The target is a bacterial SpoIIAA-like protein.

Target sequence: MIEFMKESSAGIVGLHVTGMLHESDYAEFLPKLEELFREHGTLRVLFYADSDFRGWDMSAAWQDASLGFRHAADFERLALVGAPDWVVWCVRLSAFLFKGEVRVFSAEELQDAWHWLRG

Starting minibinder sequence: SKLEKLMKELVKAFGKFLEDKKEYKEFAKALLKIYKEAKKDPKARAPLMYILIVIYKKVEYIEEKEGEELSEEEKEIAKEVKKKVKEYLKALQ

Predicted starting complex, target first:
């Protein structure tokens, strides 16, 4: 499941992810996210991985990678919060996707991640 | 870990391939090596799936943005990379 966090405002967007992500999760949230890219040009994104987050199925992973390349220049900052180690180094190894800045935070550092995105 | 090391090797070989498409054979070897490891270790499946999709999308992005600068040989090699990656993704399902 992908849900917009209530702490989101303007071009600063929090995404709370839970369980296994499916294509239907992307179909639900992508139109709203695309509108935010149109309104603000670039976004600062917080990816909050819940403790029960298990990753992506194949279809969801295609949607995620497609989103990343569609907006390769449009992610100004990405905060990875509570992400499993394999997600962290997959993102770091894929650094050529992002022009912006990527930082990694533990689940306990959620407020530090919000402060970084708003700073 | 062994998985992280193999993933670093794969991404390094892909980077060299992106600079010179004639580096395809070394990239294909690195890809086969980590694919064989993923068949033995279920924990490798999700990371490899994700990276393969990123590799596929990166090649597609290059074809869309830089396609006019690619030779016919380079275009064929890009098609072969995408085909190989899709084959491995199907095998991981």
């Amino acid at each position: 499941m992908i849900e917009f966090m209530k702490e989101s405002s303007a071009g600063i967007v929090g995404l709370h992810v839970t369980g296994m992500l499916h294509e239907s999760d992307y179909a639900e949230f992508l139109p709203k996210l695309e509108e935010l890219f149109r309104e603000h040009g670039t976004l600062r994104v917080l990816f909050y991985a819940d403790s029960d987050f298990r990753g992506w199925d194949m279809s969801a992973a295609w949607q995620d990678a497609s989103l990343g390349f569609r907006h390769a220049a449009d992610f100004e900052r990405l905060a990875l919060v509570g992400a499993p180690d394999w997600v962290v180094w997959c993102v770091r190894l894929s650094a050529f996707l992002f022009k912006g800045e990527v930082r990694v935070f533990s689940a306990e550092e959620l407020q530090d991640a919000w402060h970084w995105l708003r700073g | 870990s062994k998985l992280e090391k193999l993933m670093k090797e794969l991404v390094k070989a892909f980077g060299k391939f992106l600079e010179d498409k004639k580096e395809y054979k070394e990239f294909a070897k690195a890809l086969l090596k980590i694919y064989k490891e993923a068949k033995k270790d279920p924990k490798a499946r999700a990371p490899l799936m994700y990276i393969l999709i990123v590799i596929y999308k990166k090649v597609e992005y290059i074809e869309e943005k830089e396609g006019e600068e690619l030779s016919e040989e380079e275009k064929e090699i890009a098609k072969e990379v995408k085909k190989k990656v899709k084959e491995y993704l199907k095998a991981l399902q």

All structures and binding effects described here are computed, and none has been measured.

## Candidate 1

The starting design is the first template, the design on which substitutions are made and against which they are judged. Binder helix 3 receives isoleucine in place of Met49, which touches target Asp57 and Met58, and valine in place of Ile53, which touches target Ala61 and Trp62. Predicted affinity decreases, and the template stays. Val53 keeps both partners, but Ile49 reaches only Met58, so the shorter side chains may cover this patch less fully.

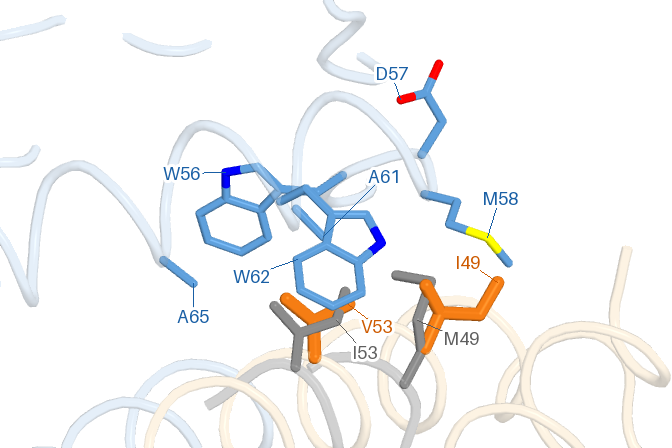
Isoleucine at binder position 49 and valine at 53 near target Asp57, Met58, Ala61 and Trp62, with old side chains gray, new ones orange and target residues blue. Throughout, dashed lines are the polar contacts of just the one model drawn; the discussion ignores those that don't recur across predictions.

## Candidate 2

Helix 3 takes tyrosine in place of Pro47, which rests against target Trp86, and leucine in place of Tyr50, which contacts target Trp56 and Cys90 and hydrogen-bonds to Asp64. The pair is predicted to be very harmful and is dropped. No reliable binding arrangement emerges. Leucine cannot form the hydrogen bond, and a ring at 47 may crowd Trp86.

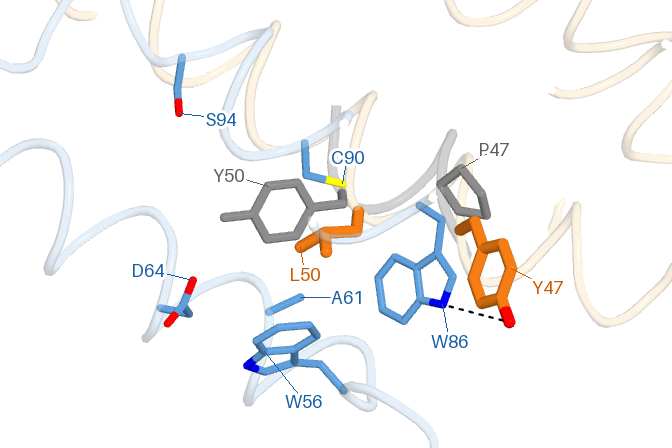
Tyrosine at binder position 47 and leucine at 50, with target Trp56, Asp64, Trp86 and Cys90.

## Candidate 3

This candidate has alanine in place of Tyr50, the partner of target Asp64, and leucine in place of Ile53, which lies against target Ala61 and Trp62. It ranks far lower and is discarded. The binder's placement is again uncertain. Losing tyrosine's ring and hydroxyl is the likelier cause, although Leu53 may contribute.

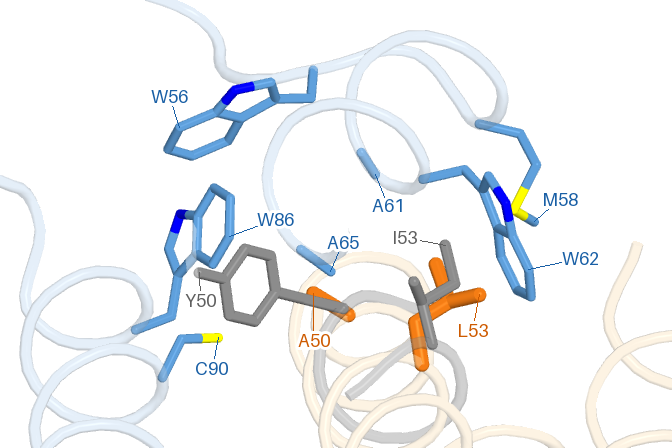
Alanine at binder position 50 and leucine at 53, with target Trp56, Ala61, Trp62 and Cys90.

## Candidate 4

Helix 3 receives proline in place of Met49, beside target Asp57 and Met58, and glutamine in place of Lys57. The binder's lysine runs along target Trp62, Ala65, Ser66 and Phe69, hydrogen-bonding to Ser66. Predicted affinity decreases sharply, leaving the template unchanged. The complex cannot be modelled with confidence. Proline may distort the helix, and glutamine lacks lysine's reach.

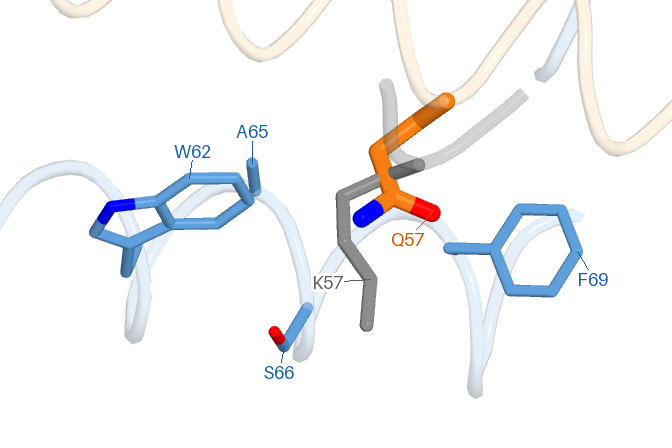
Glutamine at binder position 57, with target Trp62, Ala65, Ser66 and Phe69.

## Candidate 5

Helix 1 takes isoleucine in place of Glu4, which touches target Trp89, and helix 3 takes serine in place of Lys58, which touches target Phe69. The substitutions are expected to enhance affinity greatly, and this candidate becomes the template. Ile4 meets target Asp85, Trp86 and Trp89, while Ser58 stays against Phe69. Binder Met7 gains target Trp86 and Cys90, and binder Val11 gains Trp89. A hydrophobic residue probably suits the tryptophans better than a carboxylate close to Asp85, though the two substitutions are not tested separately.

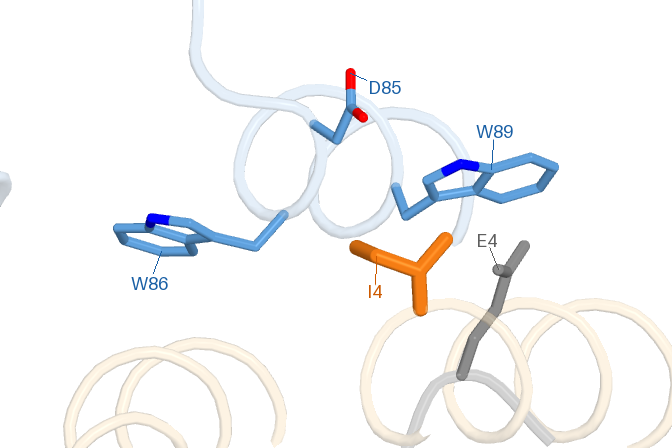
Isoleucine at binder position 4, with target Asp85, Trp86 and Trp89.

## Candidate 6

The substitutions, both in helix 3, are threonine in place of Ser58, next to target Phe69, and aspartate in place of Tyr61, which in this template covers target Phe69, Ala72 and Leu97. They are predicted to be deleterious and are not kept. Both new residues touch only Phe69, and binder Lys57 loses its packing against target Ser66. A short, charged side chain probably leaves the nonpolar patch opposite position 61 poorly covered.

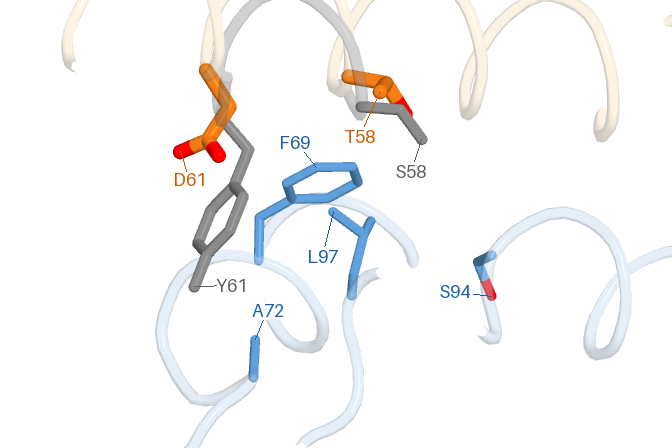
Threonine at binder position 58 and aspartate at 61, with target Phe69, Ala72 and Leu97.

## Candidate 7

Helix 1 has valine in place of Leu18, which contacts target Phe96 and Leu97, and helix 3 has glutamate in place of Tyr61, over target Phe69, Ala72 and Leu97. The candidate ranks lower and is set aside. Val18 retains only Phe96, and Glu61 only Leu97. An acid again seems a poor match for this hydrophobic surface, and shortening residue 18 may add to the loss.

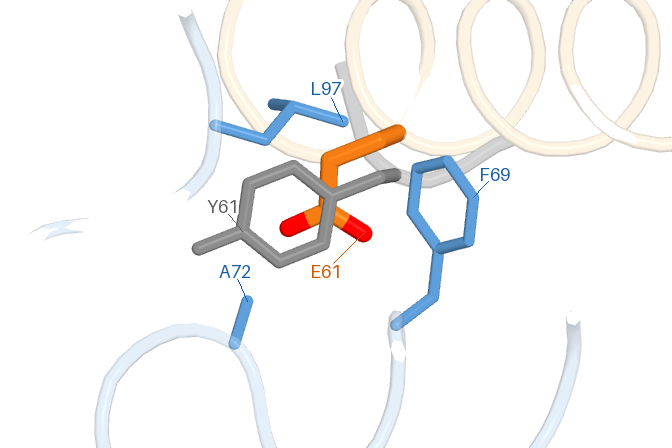
Glutamate at binder position 61, with target Phe69, Ala72 and Leu97.

## Candidate 8

Helix 3 receives alanine in place of Ile51, which touches target Leu93, and phenylalanine in place of Tyr61, against target Phe69, Ala72 and Leu97. Predicted affinity increases, and both substitutions enter the template. Phe61 keeps all of tyrosine's partners, while Ala51 only grazes target Cys90 and Leu93. The contacts do not explain the gain. Possibly the patch prefers a ring without a hydroxyl, or the smaller residue at 51 relieves crowding.

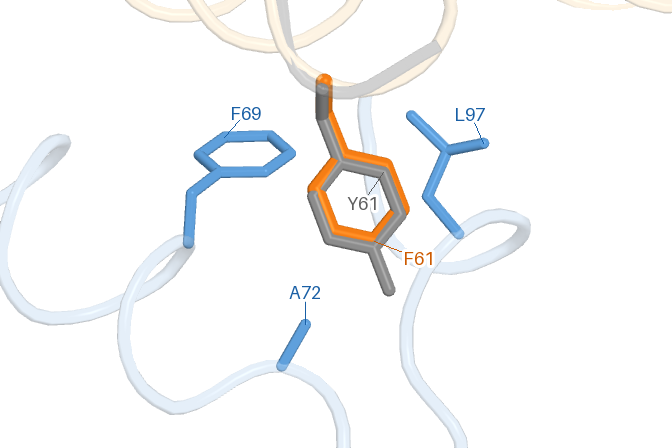
Phenylalanine at binder position 61, with target Phe69, Ala72 and Leu97.

## Candidate 9

This candidate carries tyrosine in place of Phe14, a helix 1 residue against target Leu93, and valine in place of Ile53, beside target Ala61 and Trp62. The pair is predicted to be neutral, so the template stands. Tyr14 adds target Phe96, and Val53 keeps its partners. Gains and losses elsewhere along helix 1 may cancel out.

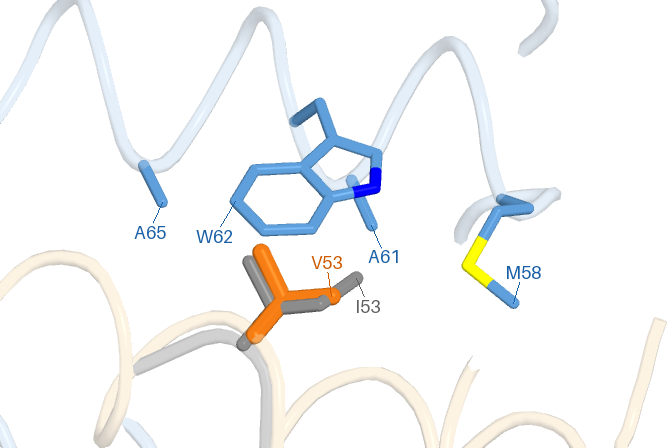
Valine at binder position 53, with target Met58, Ala61, Trp62 and Ala65.

## Candidate 10

The pair from candidate 1 returns on the current template: isoleucine in place of Met49, by target Asp57 and Met58, and valine in place of Ile53, by target Ala61 and Trp62. This time it is predicted to be harmless, but offers no gain and is not adopted. Ile49 again gives up Asp57, while binder Leu89 in helix 4 gains target Met58 and Trp62, perhaps compensating. The effect of a substitution can depend on the surrounding sequence.

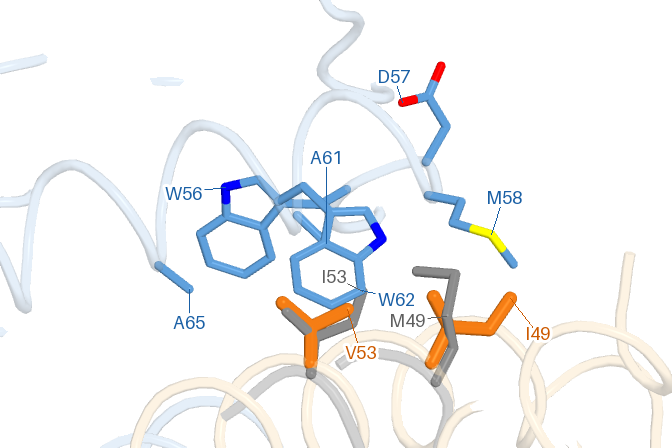
Isoleucine at binder position 49 and valine at 53, with target Asp57, Met58, Ala61 and Trp62.

## Candidate 11

Helix 1 takes leucine in place of Lys8, which touches target Trp89, and isoleucine in place of Leu10, which brushes target Leu93. Helix 3 takes alanine in place of Pro47, on target Trp86, and leucine in place of Tyr50, which now contacts target Trp56, Ala61, Trp86 and Cys90 and hydrogen-bonds to Asp64. The set is expected to reduce affinity greatly and is dropped. Ala47 keeps Trp86, but Leu50 loses both Asp64 and Trp86. Leu8 and Ile10 make no lasting target contact, and binder Ile4 loses its partners. Both helices appear to suffer, so no single substitution can be blamed.

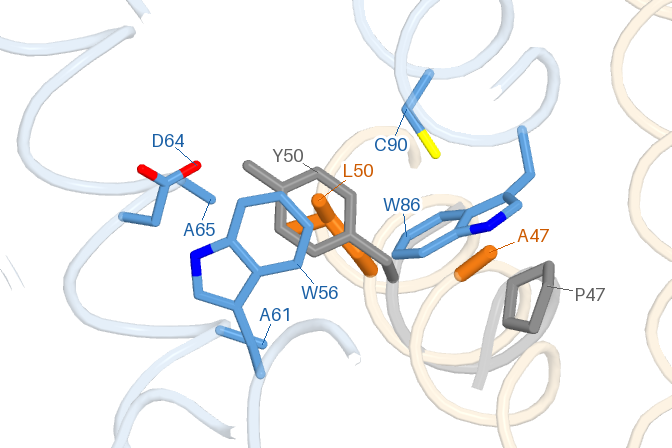
Alanine at binder position 47 and leucine at 50, with target Trp56, Ala61, Asp64, Trp86 and Cys90.

## Candidate 12

Helix 3 has serine in place of Val54, which contacts target Leu93, and methionine in place of Phe61, which spans target Phe69, Ala72 and Leu97. The candidate ranks lower than the template and is not retained. Ser54 makes only slight contact with Leu93, and Met61 misses Ala72. A small polar residue and a flexible chain probably cover this surface less well than valine and a flat ring.

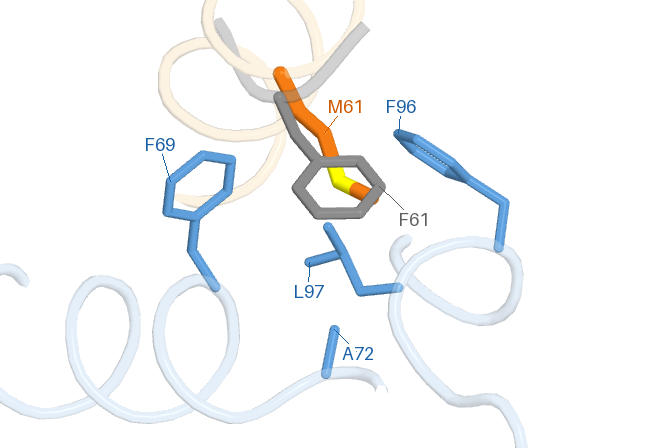
Methionine at binder position 61, with target Phe69, Ala72, Phe96 and Leu97.

## Candidate 13

Helix 1 receives methionine in place of Lys8, next to target Trp89, and tyrosine in place of Leu10, at the edge of target Leu93. The change is predicted to be strongly deleterious, and the template stays. Met8 touches Trp89 and Tyr10 touches Leu93, but binder Ile4 loses target Trp86 and Trp89, and binder Met7 loses Trp86. The new residues may shift helix 1 away from the tryptophans.

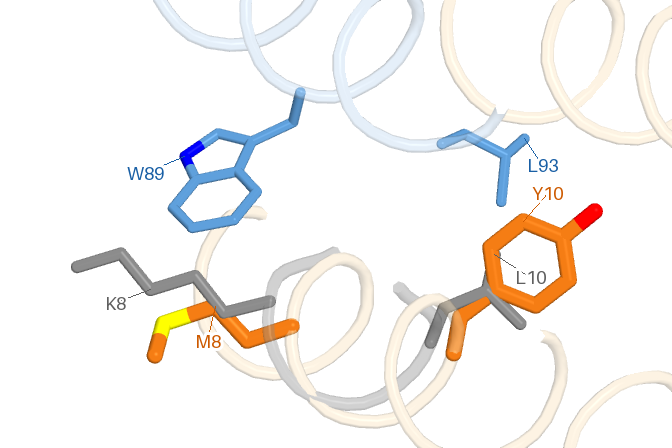
Methionine at binder position 8 and tyrosine at 10, with target Trp89 and Leu93.

## Candidate 14

Helix 1 takes leucine in place of Met7, which contacts target Trp86, Trp89 and Cys90, and helix 3 takes tyrosine in place of Ala51, which lightly touches target Cys90 and Leu93. Predicted affinity decreases, so neither is carried forward. Tyr51 meets Trp86 and Cys90 and hydrogen-bonds to the Trp86 backbone, while Leu7 loses Cys90. The large ring may compete with helix 1 for space, outweighing the added hydrogen bond.

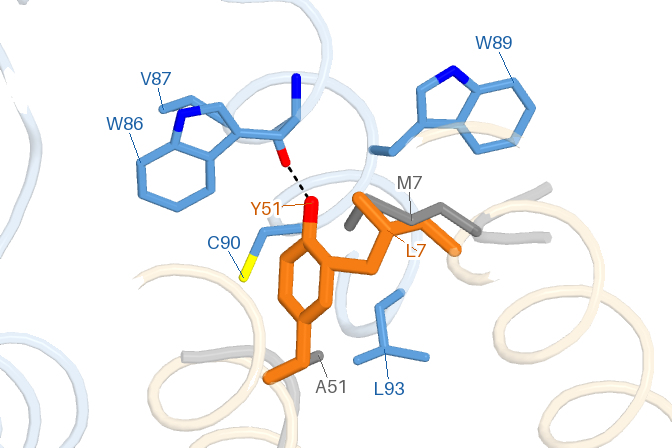
Leucine at binder position 7 and tyrosine at 51, with target Trp86, Trp89, Cys90 and Leu93.

## Candidate 15

Helix 1 has histidine in place of Leu3, which has no consistent target partner, leucine in place of Met7, against target Trp86, Trp89 and Cys90, and tyrosine in place of Phe14, against target Leu93. Helix 3 has isoleucine in place of Met49, by target Asp57 and Met58. Together they are predicted to be beneficial and form the new template. His3 skims Trp86, Leu7 keeps methionine's partners, Tyr14 adds target Phe96, and Ile49 touches only Met58. Binder Leu10, Val11 and Val54 gain target Leu93, Phe96 and Ser94, respectively, although Ile4 loses Trp89. Better packing around Leu93 and Phe96 may contribute, but candidate 9 shows similar contacts without a predicted gain, so the cause remains unresolved.

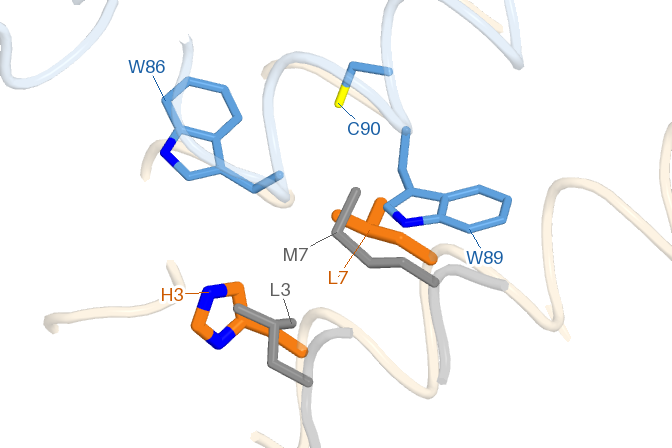
Histidine at binder position 3 and leucine at 7, with target Trp86, Trp89 and Cys90.

## Candidate 16

The binder receives isoleucine in place of Leu10, now resting on target Leu93, and leucine in place of Ala51, in faint contact with target Cys90 and Leu93. This candidate ranks far lower and is discarded. Leu51 reaches Cys90, but Ile10 nearly loses Leu93, and binder Ile4, Leu7 and Val11 lose target Trp86, Cys90 and Phe96, respectively. Added bulk at 51 or altered branching at 10 may unseat helix 1.

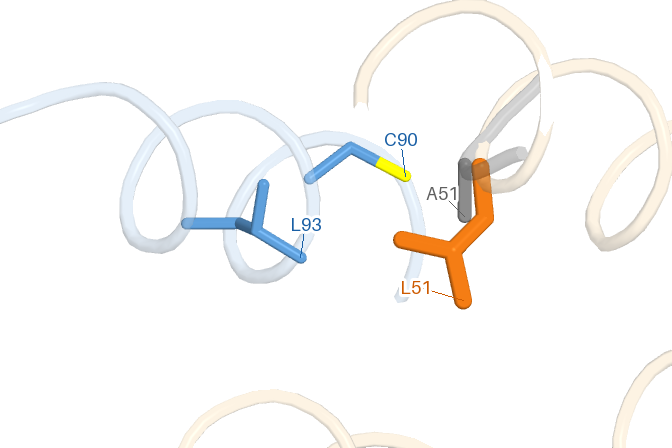
Leucine at binder position 51, with target Cys90 and Leu93.

## Design preferences of the target

Candidate 15 is the best design overall, with a confidently modelled interface and predicted affinity far above that of the starting design. It carries His3, Ile4, Leu7, Tyr14, Ile49, Ala51, Ser58 and Phe61.

Final sequence: SKHIKLLKELVKAYGKFLEDKKEYKEFAKALLKIYKEAKKDPKARAPLIYALIVIYKSVEFIEEKEGEELSEEEKEIAKEVKKKVKEYLKALQ

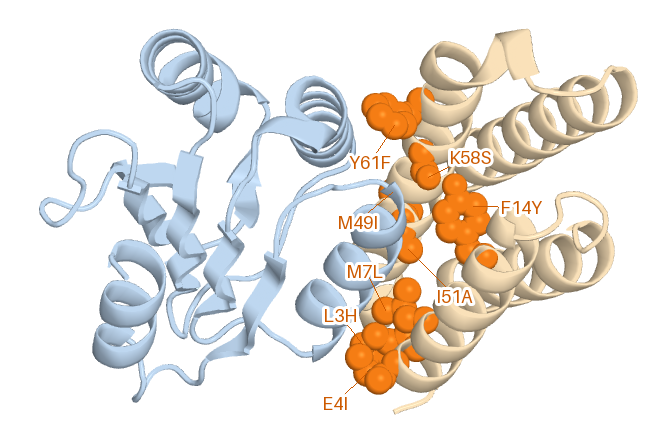
The whole final complex, with the target pale blue, the binder pale orange and side chains that differ from the start as orange spheres.

The predictions favor a largely hydrophobic face built from binder helices 1 and 3, although every substitution is tested in combination. On helix 1, they favor aliphatic residues at 4, 7, 10 and 11 against target Trp86, Trp89, Cys90 and Leu93, with an aromatic ring at 14 and leucine at 18 near target Phe96. On helix 3, they favor Tyr50 for its packing and its hydrogen bond to target Asp64, a branched nonpolar residue at 53 against target Ala61 and Trp62, and valine at 54 against Leu93. Lys57 supplies a long chain between target Trp62 and Phe69. Small residues suit 51 and 58, and phenylalanine at 61 suits target Phe69, Ala72 and Leu97.

The predictions disfavor candidates that replace binder Tyr50, Lys8 or Leu10, pair proline at 49 with glutamine at 57, restore bulk at 51, or put an acid or methionine at 61. They favor keeping both helices seated over adding a local contact that displaces its neighbors.